# A nanobody against a Rubrobacteraceae antibiotic biosynthesis monooxygenase

The surface this nanobody covers on the antibiotic biosynthesis monooxygenase from Rubrobacteraceae is a largely hydrophobic pocket, floored by strands and walled by helices, with a more polar helical rim beside it. The binder's CDR3 reaches into the pocket, while CDR1, CDR2 and part of the framework lie along the rim. Nothing here is measured: the structures and every effect on binding are computed predictions.

Target sequence: MIAIFNSLPVKAGCEDEVVERFSGSRGNVQGFPGFVSMEVLKSEGEVLVITRWESREAFDGWVGSEEFKKAHSRGGAAELMSGRPKMSTFEVALERGPDGR

Starting nanobody: EVQLVESGGGVVQPGGSLRLSCAASGFTPRLYVDYWYRQAAGIERELIASITSGGSTNYVDSVKGRFTISRDNSENTMYLQMNSLRAEDTGLYYCAKFVFESENPYSLFDDEDYWGQGTLVTVSS

Here is the predicted structure of the unmutated complex.
């Protein structure tokens, strides 16, 4: 399992509008093979998008898909941003849930 | 301005091979995906293969094992090697390049979608 962290620097006061851009089902990432989860987190001046995938191959399959391309075709939110996104990729080395798993 | 020019189309017998090329110019390195699409007469354009900037490849089932997408970054040229061609592979073949800022599910930045003019492949006996 891998985790993709996409940090979006957002102009102060624009956080909710940026989060709203993720609330649709456009592009259907949640139905794509090997998708595990997406969380959209916000803090003052930042929106952090975290996705989890079963494998690197599954994530690469998404990036190369028409669904990915459709999801990116909307554009036009650059005025809400205070800088460029920063992406980090991690292998999930340990996971612990409430039941000790 | 990014320009894409396809070449290598032609007439070939069933079971034959062709190699398509897509030369890109005016491109500044960023995150991108390169694509091959095809369009048969009277049918919507379909994605058949893709390759990410990191080299990961994807194919639709109908071409898997017969077609190979590749890229030569030193010449900004993408290729589609087409083997074991069938009559159903006849169509207009387009290359495309999609340039983007991040891999999140929804873009917040202007994306760039570039298309070639197409090269015709005819598979006939």
């Amino acid at each position: 399992m891998i985790a993709i962290f996409n940090s979006l620097p957002v102009k102060a006061g624009c956080e909710d509008e940026v989060v709203e851009r993720f609330s649709g089902s456009r592009g259907n990432v949640q139905g794509f093979p090997g998708f595990v989860s997406m969380e959209v987190l916000k803090s003052e001046g930042e929106v952090l998008v975290i996705t989890r995938w079963e494998s690197r191959e599954a994530f690469d399959g998404w990036v190369g898909s028409e669904e990915f391309k459709k999801a990116h075709s909307r554009g036009g939110a650059a005025e809400l941003m205070s800088g460029r996104p920063k992406m980090s990729t991690f292998e999930v080395a340990l996971e612990r849930g409430p039941d000790g798993r | 301005e990014v320009q894409l020019v396809e070449s290598g189309g032609g007439v070939v017998q069933p079971g034959g091979s062709l190699r398509l090329s897509c030369a890109a110019s005016g491109f500044t390195p960023r995150l991108y995906v390169d694509y091959w699409y095809r369009q048969a007469a009277g049918i919507e354009r379909e994605l058949i293969a893709s390759i990410t900037s990191g080299g990961s490849t994807n194919y639709v089932d109908s071409v898997k094992g017969r077609f190979t997408i590749s890229r030569d970054n030193s010449e900004n040229t993408m290729y589609l090697q087409m083997n074991s061609l069938r009559a159903e592979d006849t169509g207009l073949y387009y290359c495309a390049k999609f340039v983007f800022e991040s891999e999140n599910p929804y873009s917040l930045f202007d994306d760039e979608d570039y298309w070639g003019q197409g090269t015709l492949v005819t598979v006939s006996s």

Numbering is sequential along each chain and follows no antibody scheme. Each round applies replacements to the working design, the best so far, and is compared with it.

## The pocket and its approaches

Round 1 makes Y35W+F100L+L108I. Binder Y35 rests on target K69 and binder F100 on target F68, while L108 lies against target R21, F22, A77 and M81 and pairs its backbone with A77 and A78. The combination ranks worse, and the starting design stays. The variant cannot be placed reliably on the target, so no contacts are available to explain the result.

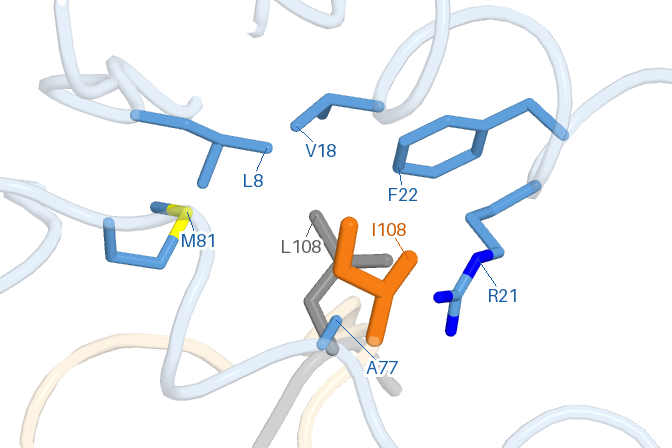
L108I is shown with target L8, V18, R21, F22, A77 and M81, with the old side chain in gray, the new one in orange and target residues in blue. Throughout, dashed lines are the polar contacts of just the one model drawn; a bond that most other predictions lack is treated as absent in the text.

Round 2 makes N104A. Binder N104 sits on target N6 and V49 in the pocket floor, with a backbone hydrogen bond to H72. The replacement is computed to be favorable and enters the working design. Alanine keeps those contacts and adds target F22, and the backbones of binder residues 103 and 104 now bond to target N6. A smaller, nonpolar side chain probably lets the loop settle more closely on the floor.

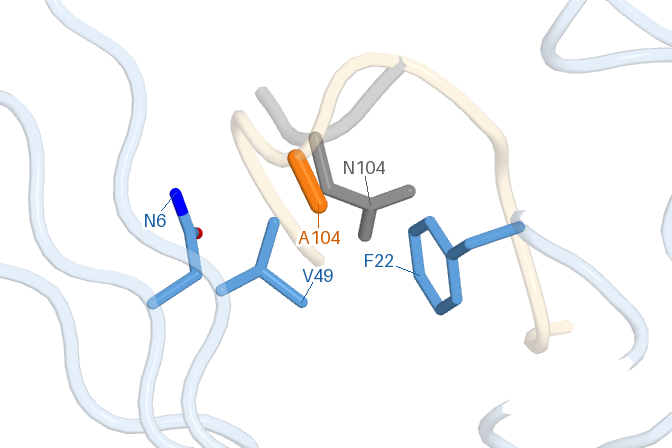
N104A is shown with target N6, F22 and V49.

Round 3 makes N58L+E103L. N58, in CDR2, only grazes target D60, G61 and G64. Binder E103 lies against target F59 and M87 and bonds to N6 through its backbone. The pair ranks better, and both are carried forward. L58 remains peripheral, whereas L103 keeps the glutamate's contacts and adds target I4 and V63. Removing a charge from this hydrophobic patch is the likelier explanation, although neither replacement is tested alone.

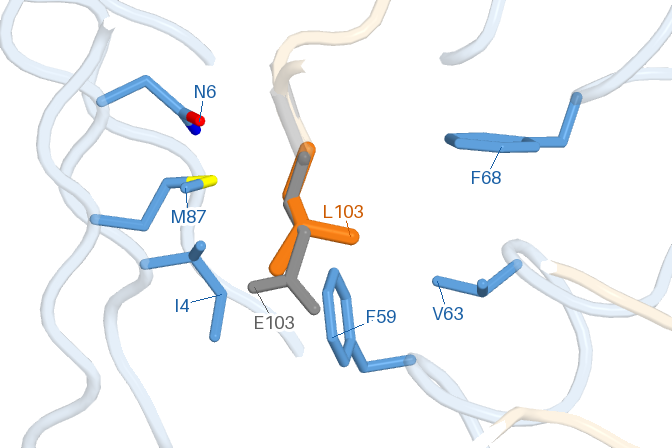
E103L is shown with target I4, N6, F59, V63, F68 and M87.

## The pocket walls and floor

Round 4 makes F100P+Y106I in CDR3. F100 leans on target F68, and Y106 on target F22 and S25. The result is computed to be unfavorable and is dropped. P100 still meets target F68, and I106 touches target R21, F22 and R26, but hydrogen bonds from binder A104 to target N6 and from binder Y37 to target E66 disappear. Proline may distort the loop, though its effect cannot be separated from the isoleucine's.

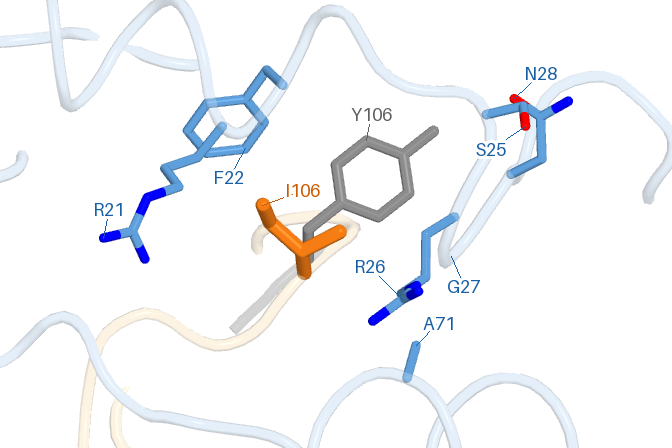
Y106I is shown with target R21, F22, S25, R26, G27, N28 and A71.

Round 5 makes F100P+E101S+L108V. Binder F100 contacts target F68, E101 forms a salt bridge with target R84 and touches P85, and L108 nestles among target V18, R21, F22, A77 and M81. This set ranks worse than the working design. P100 keeps its contact, but S101 loses the salt bridge, and V108 gains target L8 while losing V18 and the backbone pairing with A77 and A78. F100P is common to this round and the previous one, which makes it a suspect without isolating it.

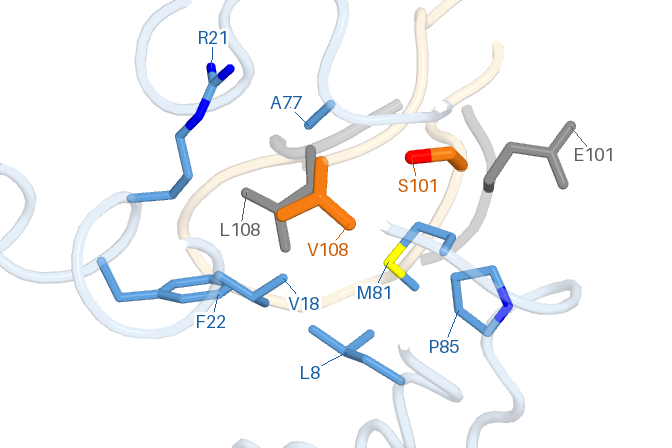
L108V and E101S are shown with target L8, V18, R21, F22, A77, M81 and P85.

Round 6 makes S102D+L103E+A104N, which restores the starting residues at 103 and 104. Binder S102 touches target P85, L103 fills the patch of target I4, F59, V63 and M87, and A104 sits on target N6, F22 and V49. The change is computed to be unfavorable and is not kept. D102 stays on target P85 and adds a backbone bond to H72. E103 loses target I4 and its bond to N6, while N104 still bonds to target N6 but loses F22. Together with rounds 2 and 3, this suggests that the floor accommodates charged or strongly polar side chains poorly.

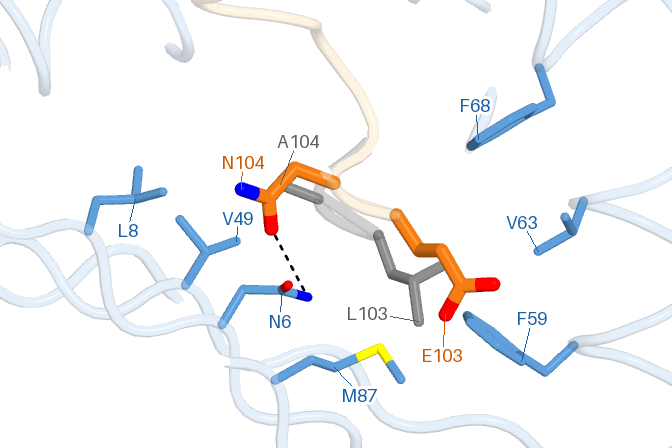
A104N and L103E are shown with target N6, L8, V49, F59, V63, F68 and M87.

## The helices and loops around the pocket

Round 7 makes F98N+Y106F. F98, at the base of CDR3, covers target F68, K69 and H72, and binder Y106 meets target F22 and S25. The pair ranks worse and is set aside. N98 hardly reaches target K69, while F106 lies against target F22, R26 and A71. Loss of the aromatic cover on the rim helix is a plausible cause, though position 106 may contribute.

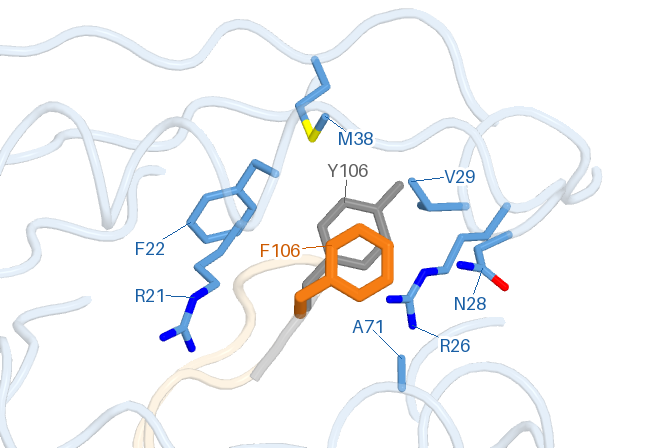
Y106F is shown with target R21, F22, R26, N28, V29, M38 and A71.

Round 8 makes F109L+D113Y. Binder F109 rests on target loop residues M81 and P85, and binder D113 forms a salt bridge with target K69. This variant ranks far worse, leaving the working design unchanged. L109 trades target M81 for A78. Y113 touches target K69 and S73 and bonds to the K69 backbone, but cannot pair with its charge. The lost salt bridge, the lost ring at 109, or both could account for the large drop.

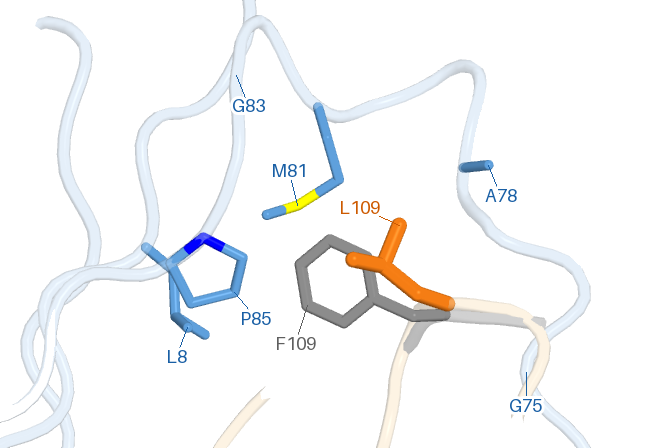
F109L is shown with target L8, G75, A78, M81, G83 and P85.

Round 9 makes E101D, shortening the binder side chain that pairs with target R84 and touches P85. It ranks about the same, so E101 stays. Aspartate keeps the contact with target P85 and gives up the salt bridge. That ion pair apparently contributes little, perhaps because water competes for both charges at the edge of the site.

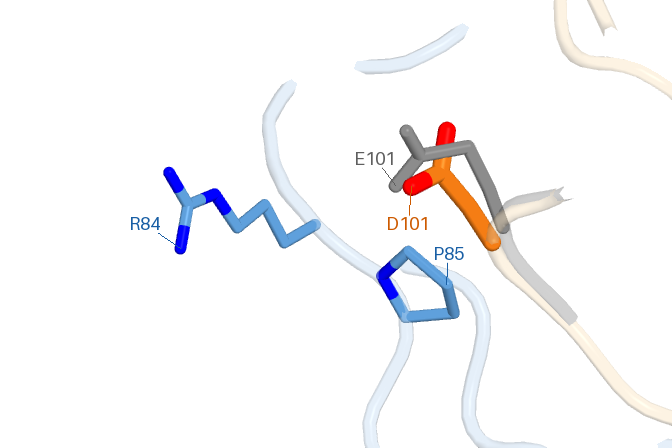
E101D is shown with target R84 and P85.

Round 10 makes F100I, at the binder ring that lies on target F68. The replacement is computed to be unfavorable, and F100 is retained. Isoleucine still touches target F68, and the shifts elsewhere are small, so the contacts alone do not explain the result. A flat ring may suit its aromatic partner better than an aliphatic group, which also fits the rounds containing leucine or proline here.

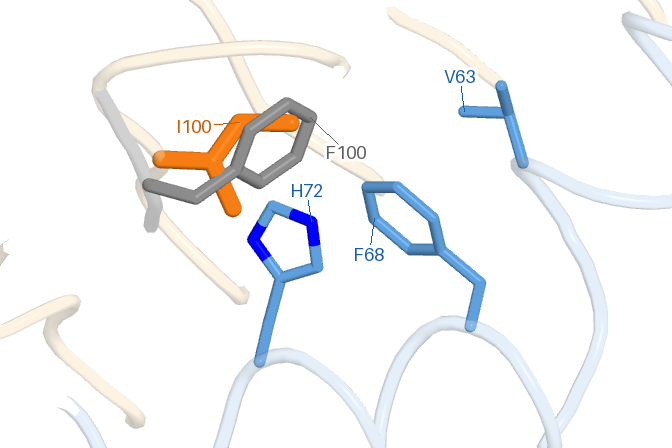
F100I is shown with target V63, F68 and H72.

Round 11 makes L108V alone. Binder L108 contacts target V18, R21, F22, A77 and M81 and pairs its backbone with A77 and A78. The effect is computed to be about neutral, and leucine stays. Valine gives up packing with target V18 and A77 but preserves the backbone bonds, which may matter more than side-chain reach. L108V by itself is therefore unlikely to explain round 5.

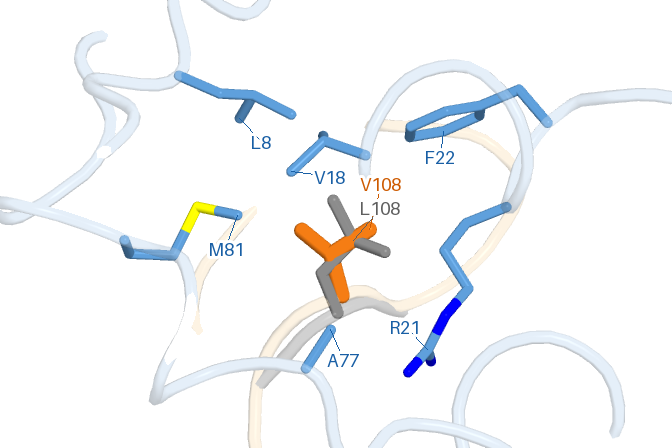
L108V is shown with target L8, V18, R21, F22, A77 and M81.

## The CDR3 tip and the adjoining rim

Round 12 makes A104T+Y106V+F109Y. Binder A104 sits on target N6, F22 and V49, Y106 on target F22 and S25, and F109 on target M81 and P85. The set ranks better and becomes the working design. T104 keeps the same neighbors, though it loses the backbone bond to target N6. V106 touches target R21 and F22, and Y109 retains the ring's contacts while adding a hydrogen bond to the backbone of target G83. That bond and a still compact residue at 104 may both help, but credit cannot be assigned to any one replacement.

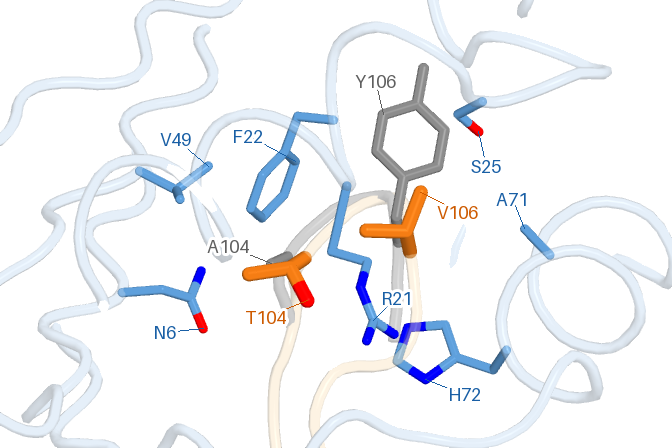
A104T and Y106V are shown with target N6, R21, F22, S25, V49, A71 and H72.

Round 13 makes S107T. Binder S107 lies against target H72 and hydrogen-bonds to its backbone. Threonine ranks worse and is discarded. It still touches target H72 and reaches G76, but its hydrogen bonds go to A71 and S73 instead, and binder P105 loses target T51. The added methyl group probably shifts the loop in a way that the new bonds do not repay.

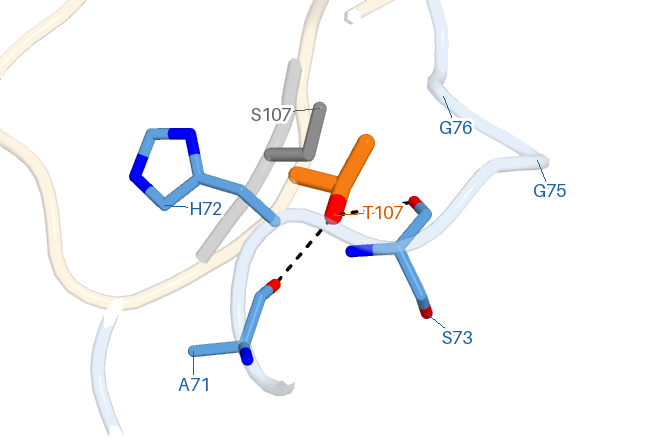
S107T is shown with target A71, H72, S73, G75 and G76.

Round 14 makes F98Y, at a binder ring that now covers target K69 and H72. The ranking is essentially unchanged, and F98 remains. Tyrosine keeps both contacts and bonds to the target H72 backbone, while binder Y37 loses its bond to target K69. The ring seems to be the useful part, with no net benefit from the hydroxyl.

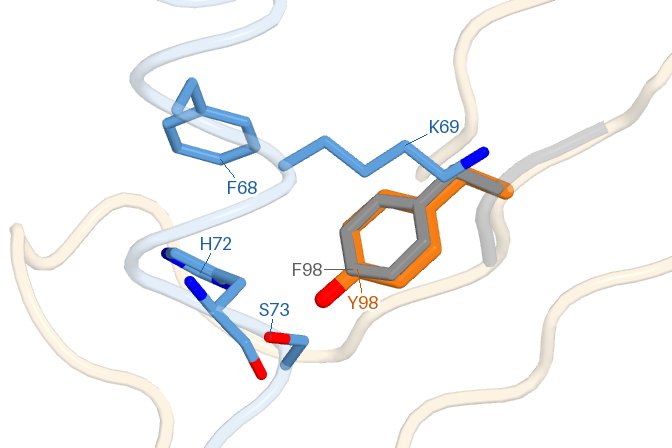
F98Y is shown with target F68, K69, H72 and S73.

## The pocket interior and the outer rim

Round 15 makes T52H+P105W+L108V. T52, in CDR2, only skims target D60, V63 and G64. Binder P105 sits among target V29, M38, T51 and W62, and L108 against target L8, V18, R21 and F22. The combination is computed to be unfavorable and is not adopted. H52 bonds to target D60, W105 extends to target F22, V40 and V49, and V108 loses target L8 and V18. Binder S107 also loses its bond to target H72. Since L108V is neutral in an earlier working design, crowding by tryptophan is a reasonable guess, although H52 is not ruled out.

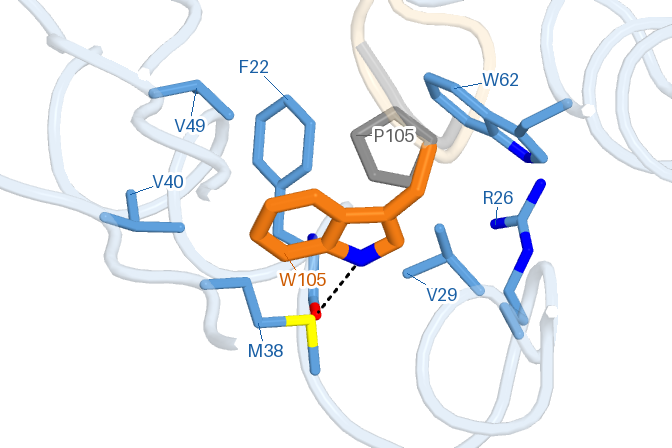
P105W is shown with target F22, R26, V29, M38, V40, V49 and W62.

Round 16 makes S50Q+S56H+A96R. In CDR2, S50 bonds to the backbone of target G64 and S56 to target D60, while binder A96 has no consistent partner. The set ranks worse, so the working design stands. Q50 bonds to the target D60 backbone instead, and H56 touches target R56 and D60 without a hydrogen bond. R96 forms a salt bridge with target E66 but comes close to the positive K69. Framework residues Y37 and L47 lose their hold on this helix, suggesting that the larger side chains disturb an existing close fit.

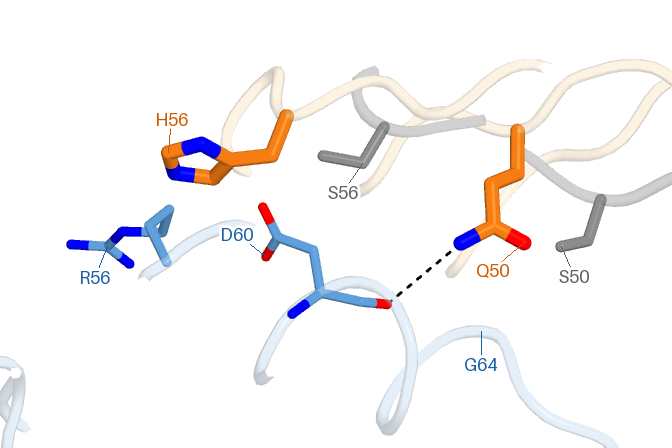
S56H and S50Q are shown with target R56, D60 and G64.

Round 17 makes F98W+T104M+Y109F. Binder F98 covers target K69 and H72, T104 sits on target N6, F22 and V49, and Y109 rests on target M81 and P85 while bonding to G83. The result is computed to be strongly unfavorable and is not kept. W98 adds target F68, and both M104 and F109 reach target L8. However, the bond to target G83 is gone, binder E101 and S102 leave target P85, and P105 leaves target T51. Extra bulk at 104 or 98 may unseat the loop, though no replacement is isolated.

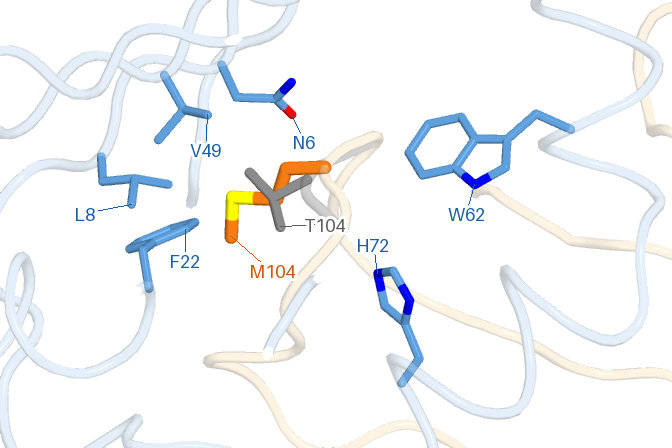
T104M is shown with target N6, L8, F22, V49, W62 and H72.

## The whole interface

The best design overall comes from round 12 and differs from the start by N58L+E103L+N104T+Y106V+F109Y. It ranks far better than the starting nanobody, and its interface is predicted with moderate confidence.

Final nanobody: EVQLVESGGGVVQPGGSLRLSCAASGFTPRLYVDYWYRQAAGIERELIASITSGGSTLYVDSVKGRFTISRDNSENTMYLQMNSLRAEDTGLYYCAKFVFESLTPVSLYDDEDYWGQGTLVTVSS

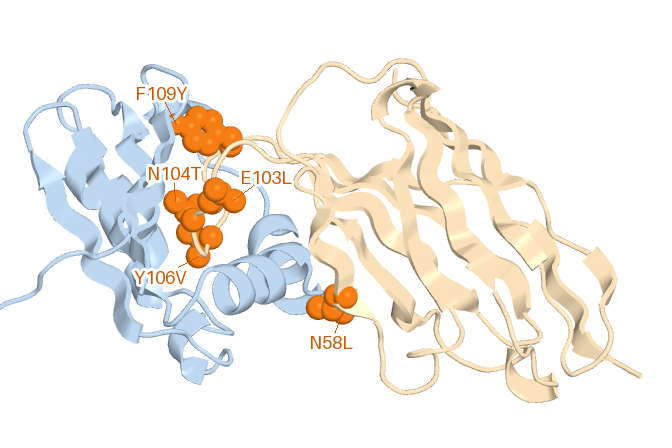
The whole final complex is shown with the target in pale blue, the binder in pale orange and side chains that differ from the start as orange spheres.

The predictions favor a CDR3 that fills the pocket with compact, mostly nonpolar side chains. That means leucine at 103 against target I4, F59, V63 and M87, alanine or threonine at 104 over target N6, F22 and V49, and proline at 105. Valine at 106 and tyrosine at 109 are favored as part of a group, with the tyrosine bonding to target G83. Position 108 accepts leucine or valine, with its backbone paired to target A77 and A78.

Along the rim, the predictions favor phenylalanine at 100 on target F68, phenylalanine or tyrosine at 98, and serine at 107 beside target H72. Combined replacements also argue, less directly, for keeping the CDR2 serines, binder Y37 against target E66, and the salt bridge from binder D113 to target K69. The salt bridge to target R84 appears dispensable.

The computed results weigh against charge on the pocket floor, aliphatic residues at 100, and probably large side chains at 104, at 105 or against the outer rim. Added contacts are a poor guide on this target when they displace those that already seat the binder.